Client: My target is a GrpB family protein from Bacillales: MEIILKKDYEKWEAQFVKEKDLLLKVVGKEIIEMHHIGSTAIKDIYAKPVIDIMVVVKNIMFMDRYNNAMRQLGYEPQGESGISGRRFYIKGADTRTYHVHIFQFDNYENIDRHLAFRDYLNANKAIAKEYENLKITLANKYSNNRSAYSNGKSPFIKRIEHQALKWYQKNQDG

My starting design is a minibinder of 75 residues: MPKITRGQFKRALIFVAHFLEEFRANGGRPSADQRIEAPLFERMQRVIAQYLQQKRDAGDDDLEDDLELTRRMLR

Here is the predicted structure of the unmutated complex.
Amino acid sequence: MEIILKKDYEKWEAQFVKEKDLLLKVVGKEIIEMHHIGSTAIKDIYAKPVIDIMVVVKNIMFMDRYNNAMRQLGYEPQGESGISGRRFYIKGADTRTYHVHIFQFDNYENIDRHLAFRDYLNANKAIAKEYENLKITLANKYSNNRSAYSNGKSPFIKRIEHQALKWYQKNQDG
Amino acid sequence: MPKITRGQFKRALIFVAHFLEEFRANGGRPSADQRIEAPLFERMQRVIAQYLQQKRDAGDDDLEDDLELTRRMLR
């Protein structure tokens, strides 16, 4: 499938709000917080139209009870899918894709990493533009190779996550 | 002891508040899930106390706001 980048923050935020309401109705008893994360939560940049939602819950082990309820919302359970302590769910196909990442509220590393990345790029337009330009370059170079596209982004993401965490911790102290 | 962030404090506070609300709603008895969560509940009470002490020790101007939030949430 061809890699398609769009710029539509307002639409993605509206999609997040609608999906948040649906998730609250089904698993709200377990939820402490929900956040729009990932590239579609960063203002004014091109991104794949994948809505990443982080759900922070009281107890991650209780979430396995909800797999059938999540399927009724259109989400396929993926388990941890490479990140220990996560429950990952995927909904949608060609026109609209949602990824739900669920963490227990004391999983500080994973929660702070995602929030710091979003907030840092929203606070630093030059860095957000650098990320956007990298994505456009990779999408043109690897237009039909999602793995190569993702691998090409990884060094930038790792570097920026490190910087974002330092910045985030400093702003929590100040 | 690592410094507790305000986000970590708020999440601990929400967890503890929900636990207490459910405990009261269940006639002052823990549910089966609450019995499983009891060690986490006790740990989160300590996280709340540690955060407030760390703000007191630092002399932070907004300590009273966090004390008021704690009192309101855990009433």

How does it sit on the target?

Consultant: Structures and binding effects here are all computed, not measured. Two binder helices make most of the contacts. On the first, Arg11, Ile14 and Phe15 gather around target Ile32, while Arg11 and Glu22 form salt bridges with target Glu33 and Lys58, respectively. The second lies against target Phe62 and Phe105, with salt bridges to target Arg65 and Asp106. Each variant is compared with the template, meaning the best design so far.

Client: What does p.Gln8Ala do? Binder Gln8, in the first helix, rests against target Tyr108.

Consultant: The variant ranks about level with the template. Alanine still reaches Tyr108, so the amide seems dispensable. Binder Arg11 also gains a salt bridge to target Asp112.

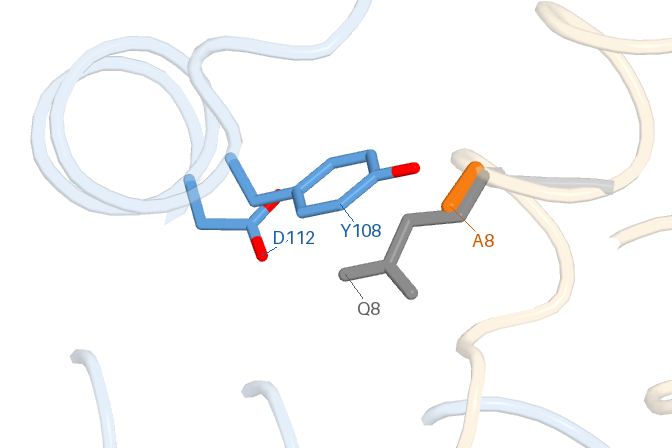
The p.Gln8Ala site, with the old side chain gray, the new one orange, and target Tyr108 and Asp112 blue. Each close-up shows one of several predicted models, with close polar atoms joined by dashes; the text goes by what most predictions agree on, which may be fewer bonds.

Client: And p.Leu40Glu, where the second helix meets target Phe105?

Consultant: That ranks far lower. Glu40 loses the ring contact and sits near target Asp106, probably trading hydrophobic packing for repulsion. Binder Arg11 also leaves Phe105, and binder Asp33 and Glu37 end up near another like charge, target Glu30.

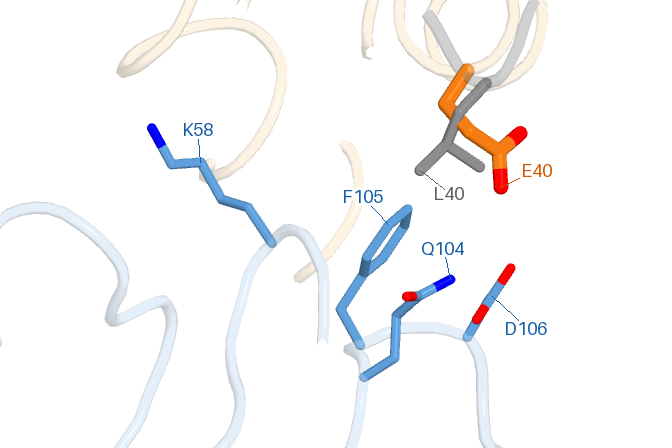
Mutation p.Leu40Glu with target Lys58, Gln104, Phe105 and Asp106.

Client: Binder Glu22 pairs with target Lys58. What happens with p.Glu22Trp?

Consultant: It ranks far below the template. Tryptophan finds no lasting partner, and binder Ile36 slips off target Phe62. The likely cost is a salt bridge lost with nothing in return.

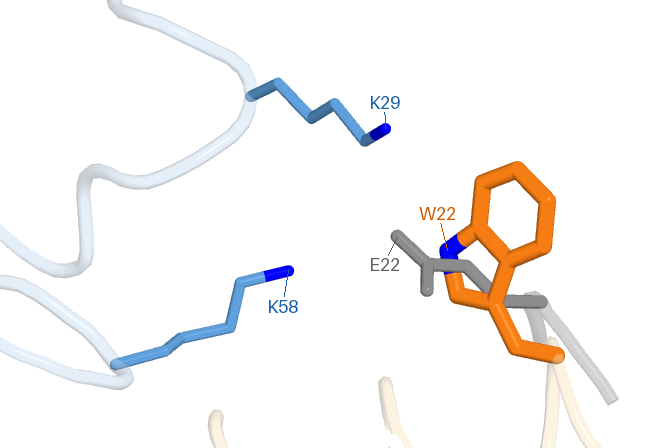
Mutation p.Glu22Trp with target Lys29 and Lys58.

Client: How about p.Arg43Tyr, at the second-helix arginine that bridges to target Asp106?

Consultant: The ranking is much lower. Tyrosine makes no stable contact with the target, and a neutral ring presumably cannot replace arginine's attraction to the carboxylate.

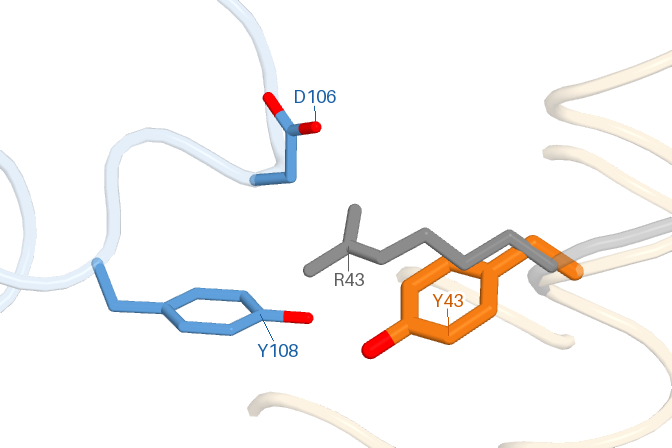
Target Asp106 and Tyr108 in a close-up of p.Arg43Tyr.

Client: Back at the binder's partner for target Lys58, what does p.Glu22Tyr give?

Consultant: A variant that ranks lower. Tyr22 only grazes target Lys29, and the bridge is gone. Both aromatics lose ground here, which suggests that the negative charge matters.

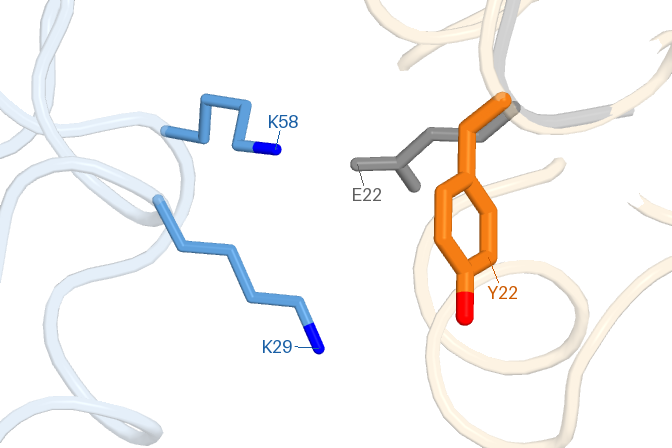
Mutation p.Glu22Tyr with target Lys29 and Lys58.

Client: And p.Arg43Leu, putting an aliphatic side chain in place of the partner for target Asp106?

Consultant: This ranks lower. Leucine has no steady hold on the target, and although binder Arg11 picks up target Asp112, that apparently cannot offset the missing charge pair.

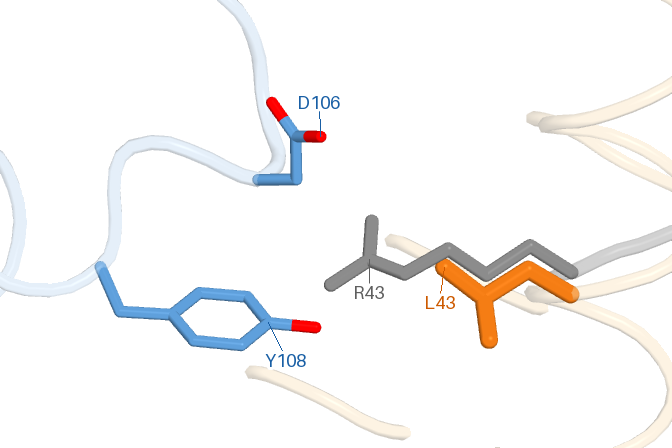
Mutation p.Arg43Leu with target Asp106 and Tyr108.

Client: Binder Asp33, in the second helix, touches target Phe62 and bridges to target Arg65. What about p.Asp33Gln?

Consultant: It comes out lower. Glutamine keeps Phe62 but loses the bridge, while binder Ile36 and Glu37 both come off that ring. The charge pair may help seat this stretch of helix.

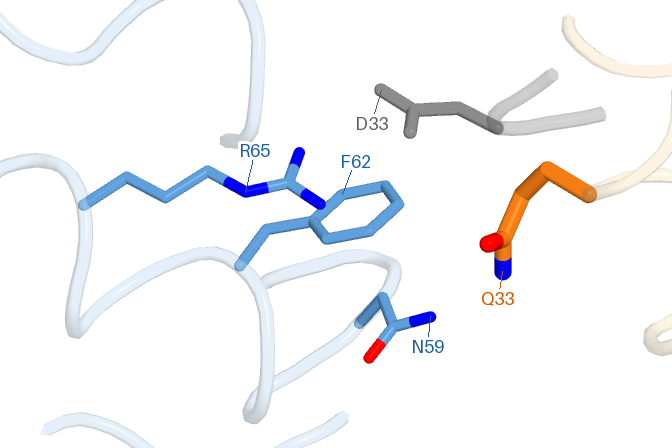
The p.Asp33Gln site with target Asn59, Phe62 and Arg65.

Client: Lys3, in a binder loop, just brushes target Asp173. How does p.Lys3Tyr fare?

Consultant: The ranking hardly moves. Tyrosine lies against Asp173, binder Arg11 gains target Asp112, and binder Ile36 loses target Phe62, with no evident net benefit.

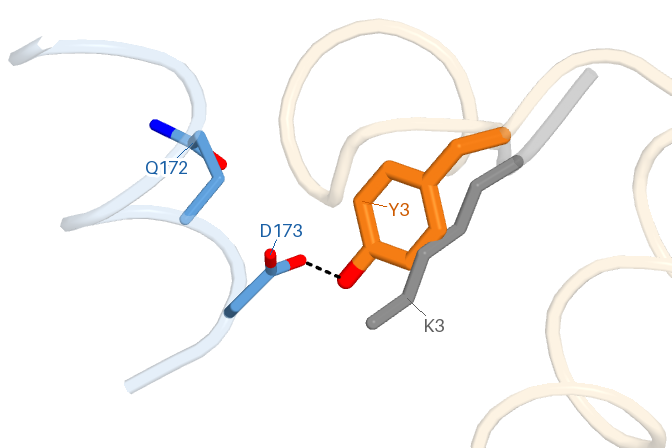
Mutation p.Lys3Tyr with target Gln172 and Asp173.

Client: What if that same lightly engaged lysine changes by p.Lys3Arg?

Consultant: It ranks about the same, so the starting design remains the template. Arg3 forms a salt bridge with target Asp173, but a pair between two loops may be too mobile or solvated to add much.

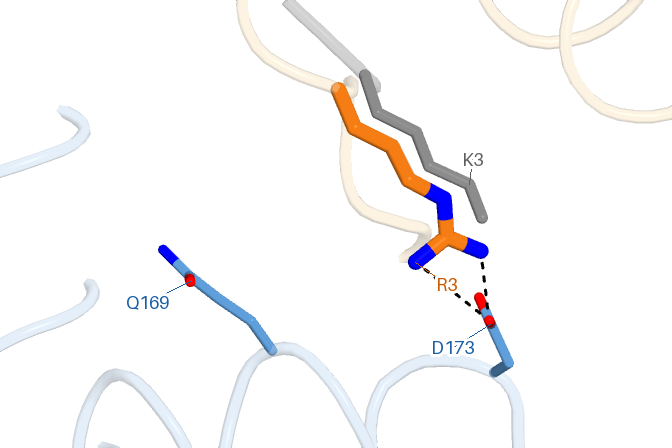
Mutation p.Lys3Arg with target Gln169 and Asp173.

Client: Binder Met44, in the second helix, leans on target Phe105. What does p.Met44Ser do?

Consultant: This variant ranks higher and becomes the template. Serine scarcely reaches Phe105, and binder Arg11 bridges to target Asp112. That bridge also appears in level and lower variants, so the contacts don't explain the gain. Possibly a smaller side chain eases crowding.

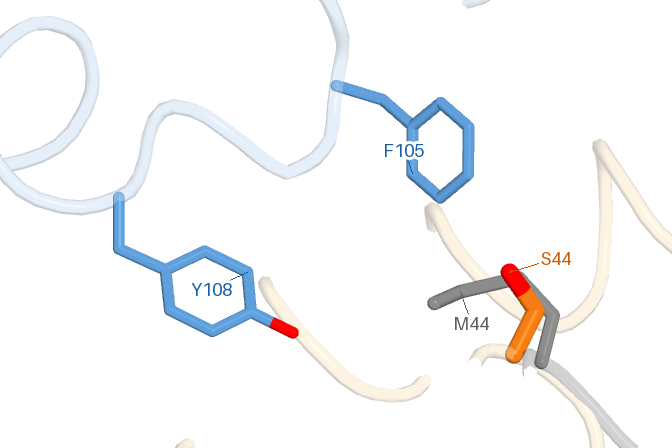
The p.Met44Ser site with target Phe105 and Tyr108.

Client: With Ser44 carried forward, what about p.Ile14Thr, where the first helix meets target Ile32?

Consultant: There is no real change in rank. Threonine keeps the contact, probably because it is branched like isoleucine and still offers a methyl group.

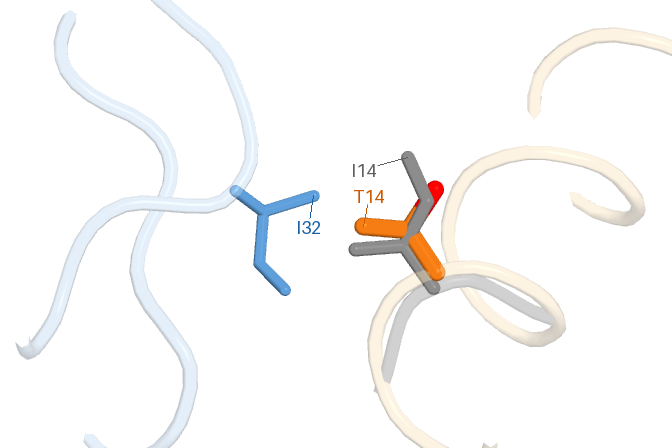
Mutation p.Ile14Thr with target Ile32.

Client: Binder Arg11 now contacts target Ile32, Glu33 and Phe105, with salt bridges to Glu33 and Asp112. How does p.Arg11Ile compare?

Consultant: It ranks far lower. Isoleucine still touches Glu33 and Phe105 but gives up Ile32 and both bridges. A short hydrocarbon seems a poor match for two acidic neighbours.

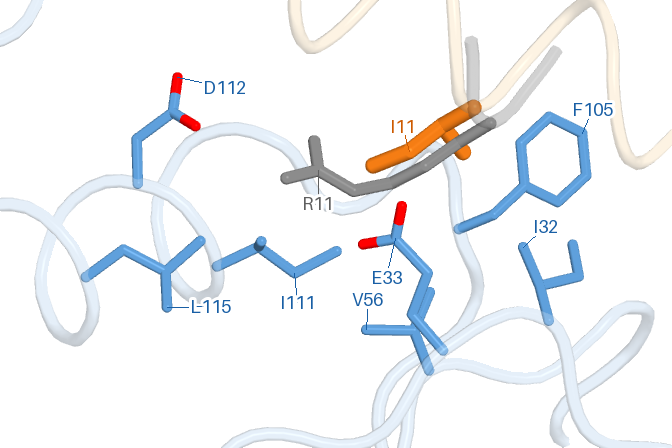
Mutation p.Arg11Ile amid target residues including Ile32, Glu33, Phe105 and Asp112.

Client: And p.Arg11Val, at the same doubly bridged arginine?

Consultant: Far lower as well. Valine retains packing against target Ile32, Glu33 and Phe105, which points to the lost salt bridges as the main cost in both variants.

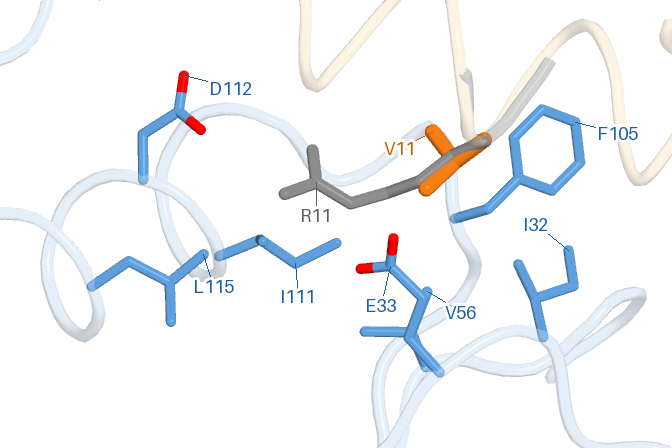
Mutation p.Arg11Val amid target residues including Ile32, Glu33, Phe105 and Asp112.

Client: What comes of p.Asp33Phe, replacing the binder aspartate beside target Phe62 and Arg65?

Consultant: The result ranks lower than the template. The new ring packs against both residues but cannot form the salt bridge. Taken with the glutamine variant, this suggests that contact alone does not replace the charge.

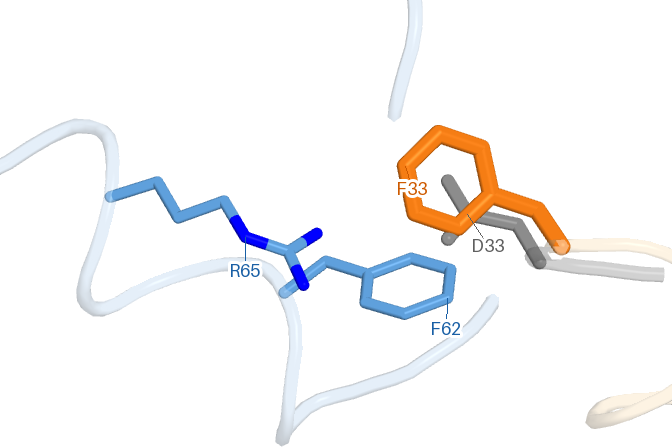
Mutation p.Asp33Phe with target Phe62 and Arg65.

Client: His18, in the binder's first helix, skims target Ile31 and Lys58. What about p.His18Ile?

Consultant: Its rank is essentially unchanged. Isoleucine makes only glancing contact with Lys58, so neither side chain appears to contribute much.

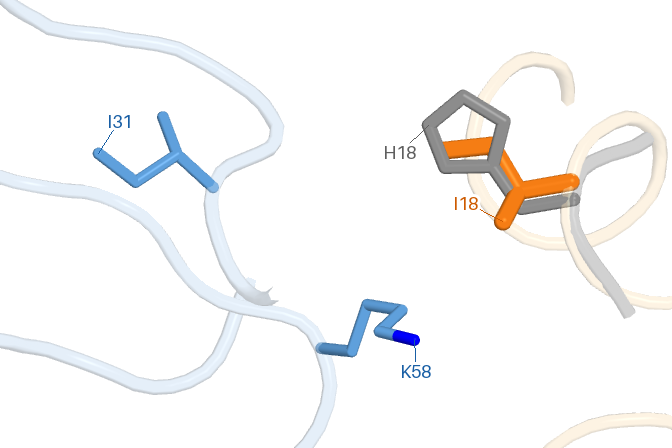
The p.His18Ile site with target Ile31 and Lys58.

Client: In this template, Ile36 of the second helix only brushes target Asn59. What does p.Ile36Tyr do?

Consultant: It roughly ties with the template. Tyrosine settles on no target residue, suggesting a peripheral position, though binder Glu37 gains a hydrogen bond to Asn59.

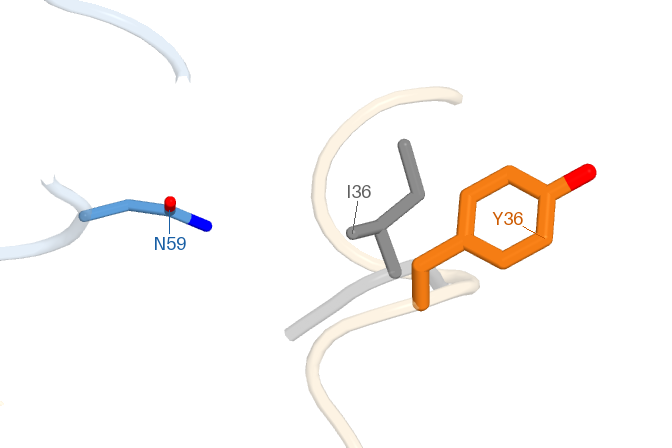
Mutation p.Ile36Tyr with target Asn59.

Client: Binder Phe15 nestles among target Ile32, Lys58 and Phe105. And p.Phe15Tyr?

Consultant: Neither clearly higher nor lower, so the template stays. Tyrosine keeps all three contacts, and the shared ring probably does the work. Binder Glu37 engages target Asn59 and binder Ser44 meets Phe105, without apparent benefit.

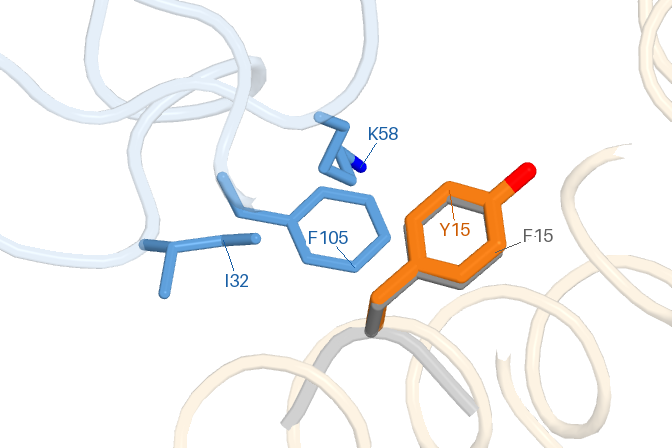
Mutation p.Phe15Tyr with target Ile32, Lys58 and Phe105.

Client: Binder Glu37, in the second helix, lies against target Phe62. How does p.Glu37Leu fare?

Consultant: It ranks higher and is kept. Leucine packs against both Phe62 and target Asn59. The glutamate had no salt bridge to the target, so a nonpolar side chain plausibly covers this aromatic surface without the cost of desolvating a charge.

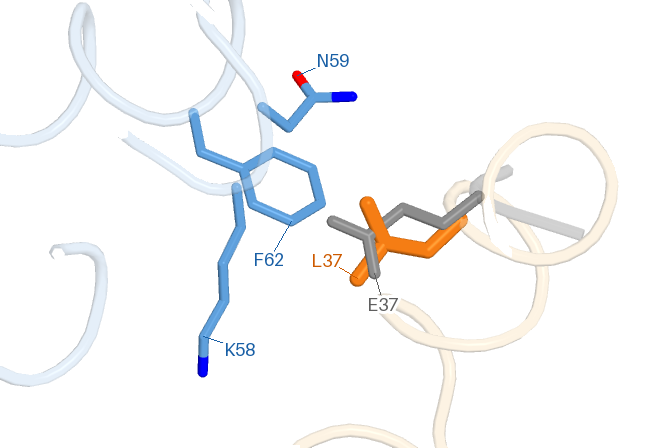
Mutation p.Glu37Leu with target Lys58, Asn59 and Phe62.

Client: Which design is best overall?

Consultant: The one carrying p.Met44Ser and p.Glu37Leu. It ranks far higher than the start, and its interface is predicted with confidence: MPKITRGQFKRALIFVAHFLEEFRANGGRPSADQRILAPLFERSQRVIAQYLQQKRDAGDDDLEDDLELTRRMLR

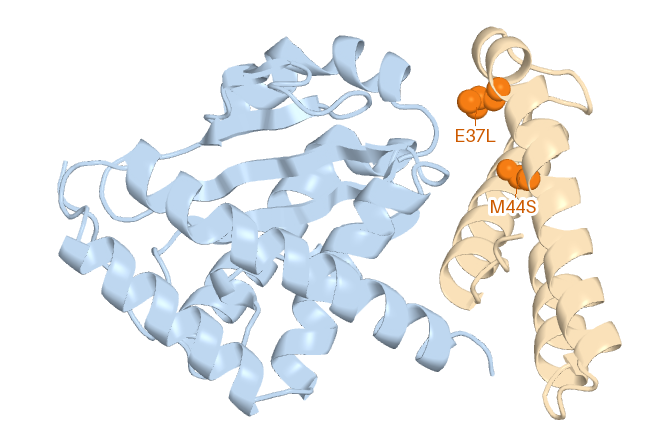
The final complex, with the target pale blue, the binder pale orange, and the side chains from p.Glu37Leu and p.Met44Ser as orange spheres.

Client: So what does this target want from a binder?

Consultant: The predictions favor matched charges around hydrophobic packing. Binder Arg11 faces target Glu33 and Asp112, binder Glu22 faces target Lys58, and binder Asp33 faces target Arg65. Binder Arg43 also looks worth keeping, although its starting bridge to target Asp106 is not among the final contacts.

For packing, they favor binder Leu40 on target Phe105 and binder Leu37 on target Phe62, with serine preferred to methionine at binder position 44. Either phenylalanine or tyrosine serves at 15, and binder positions 3, 8, 14, 18 and 36 tolerate the mutations tried. They argue against placing an acid at 40, near target Asp106, and against exchanging the binder's four key charged residues for neutral ones, even where the replacement still packs against the target.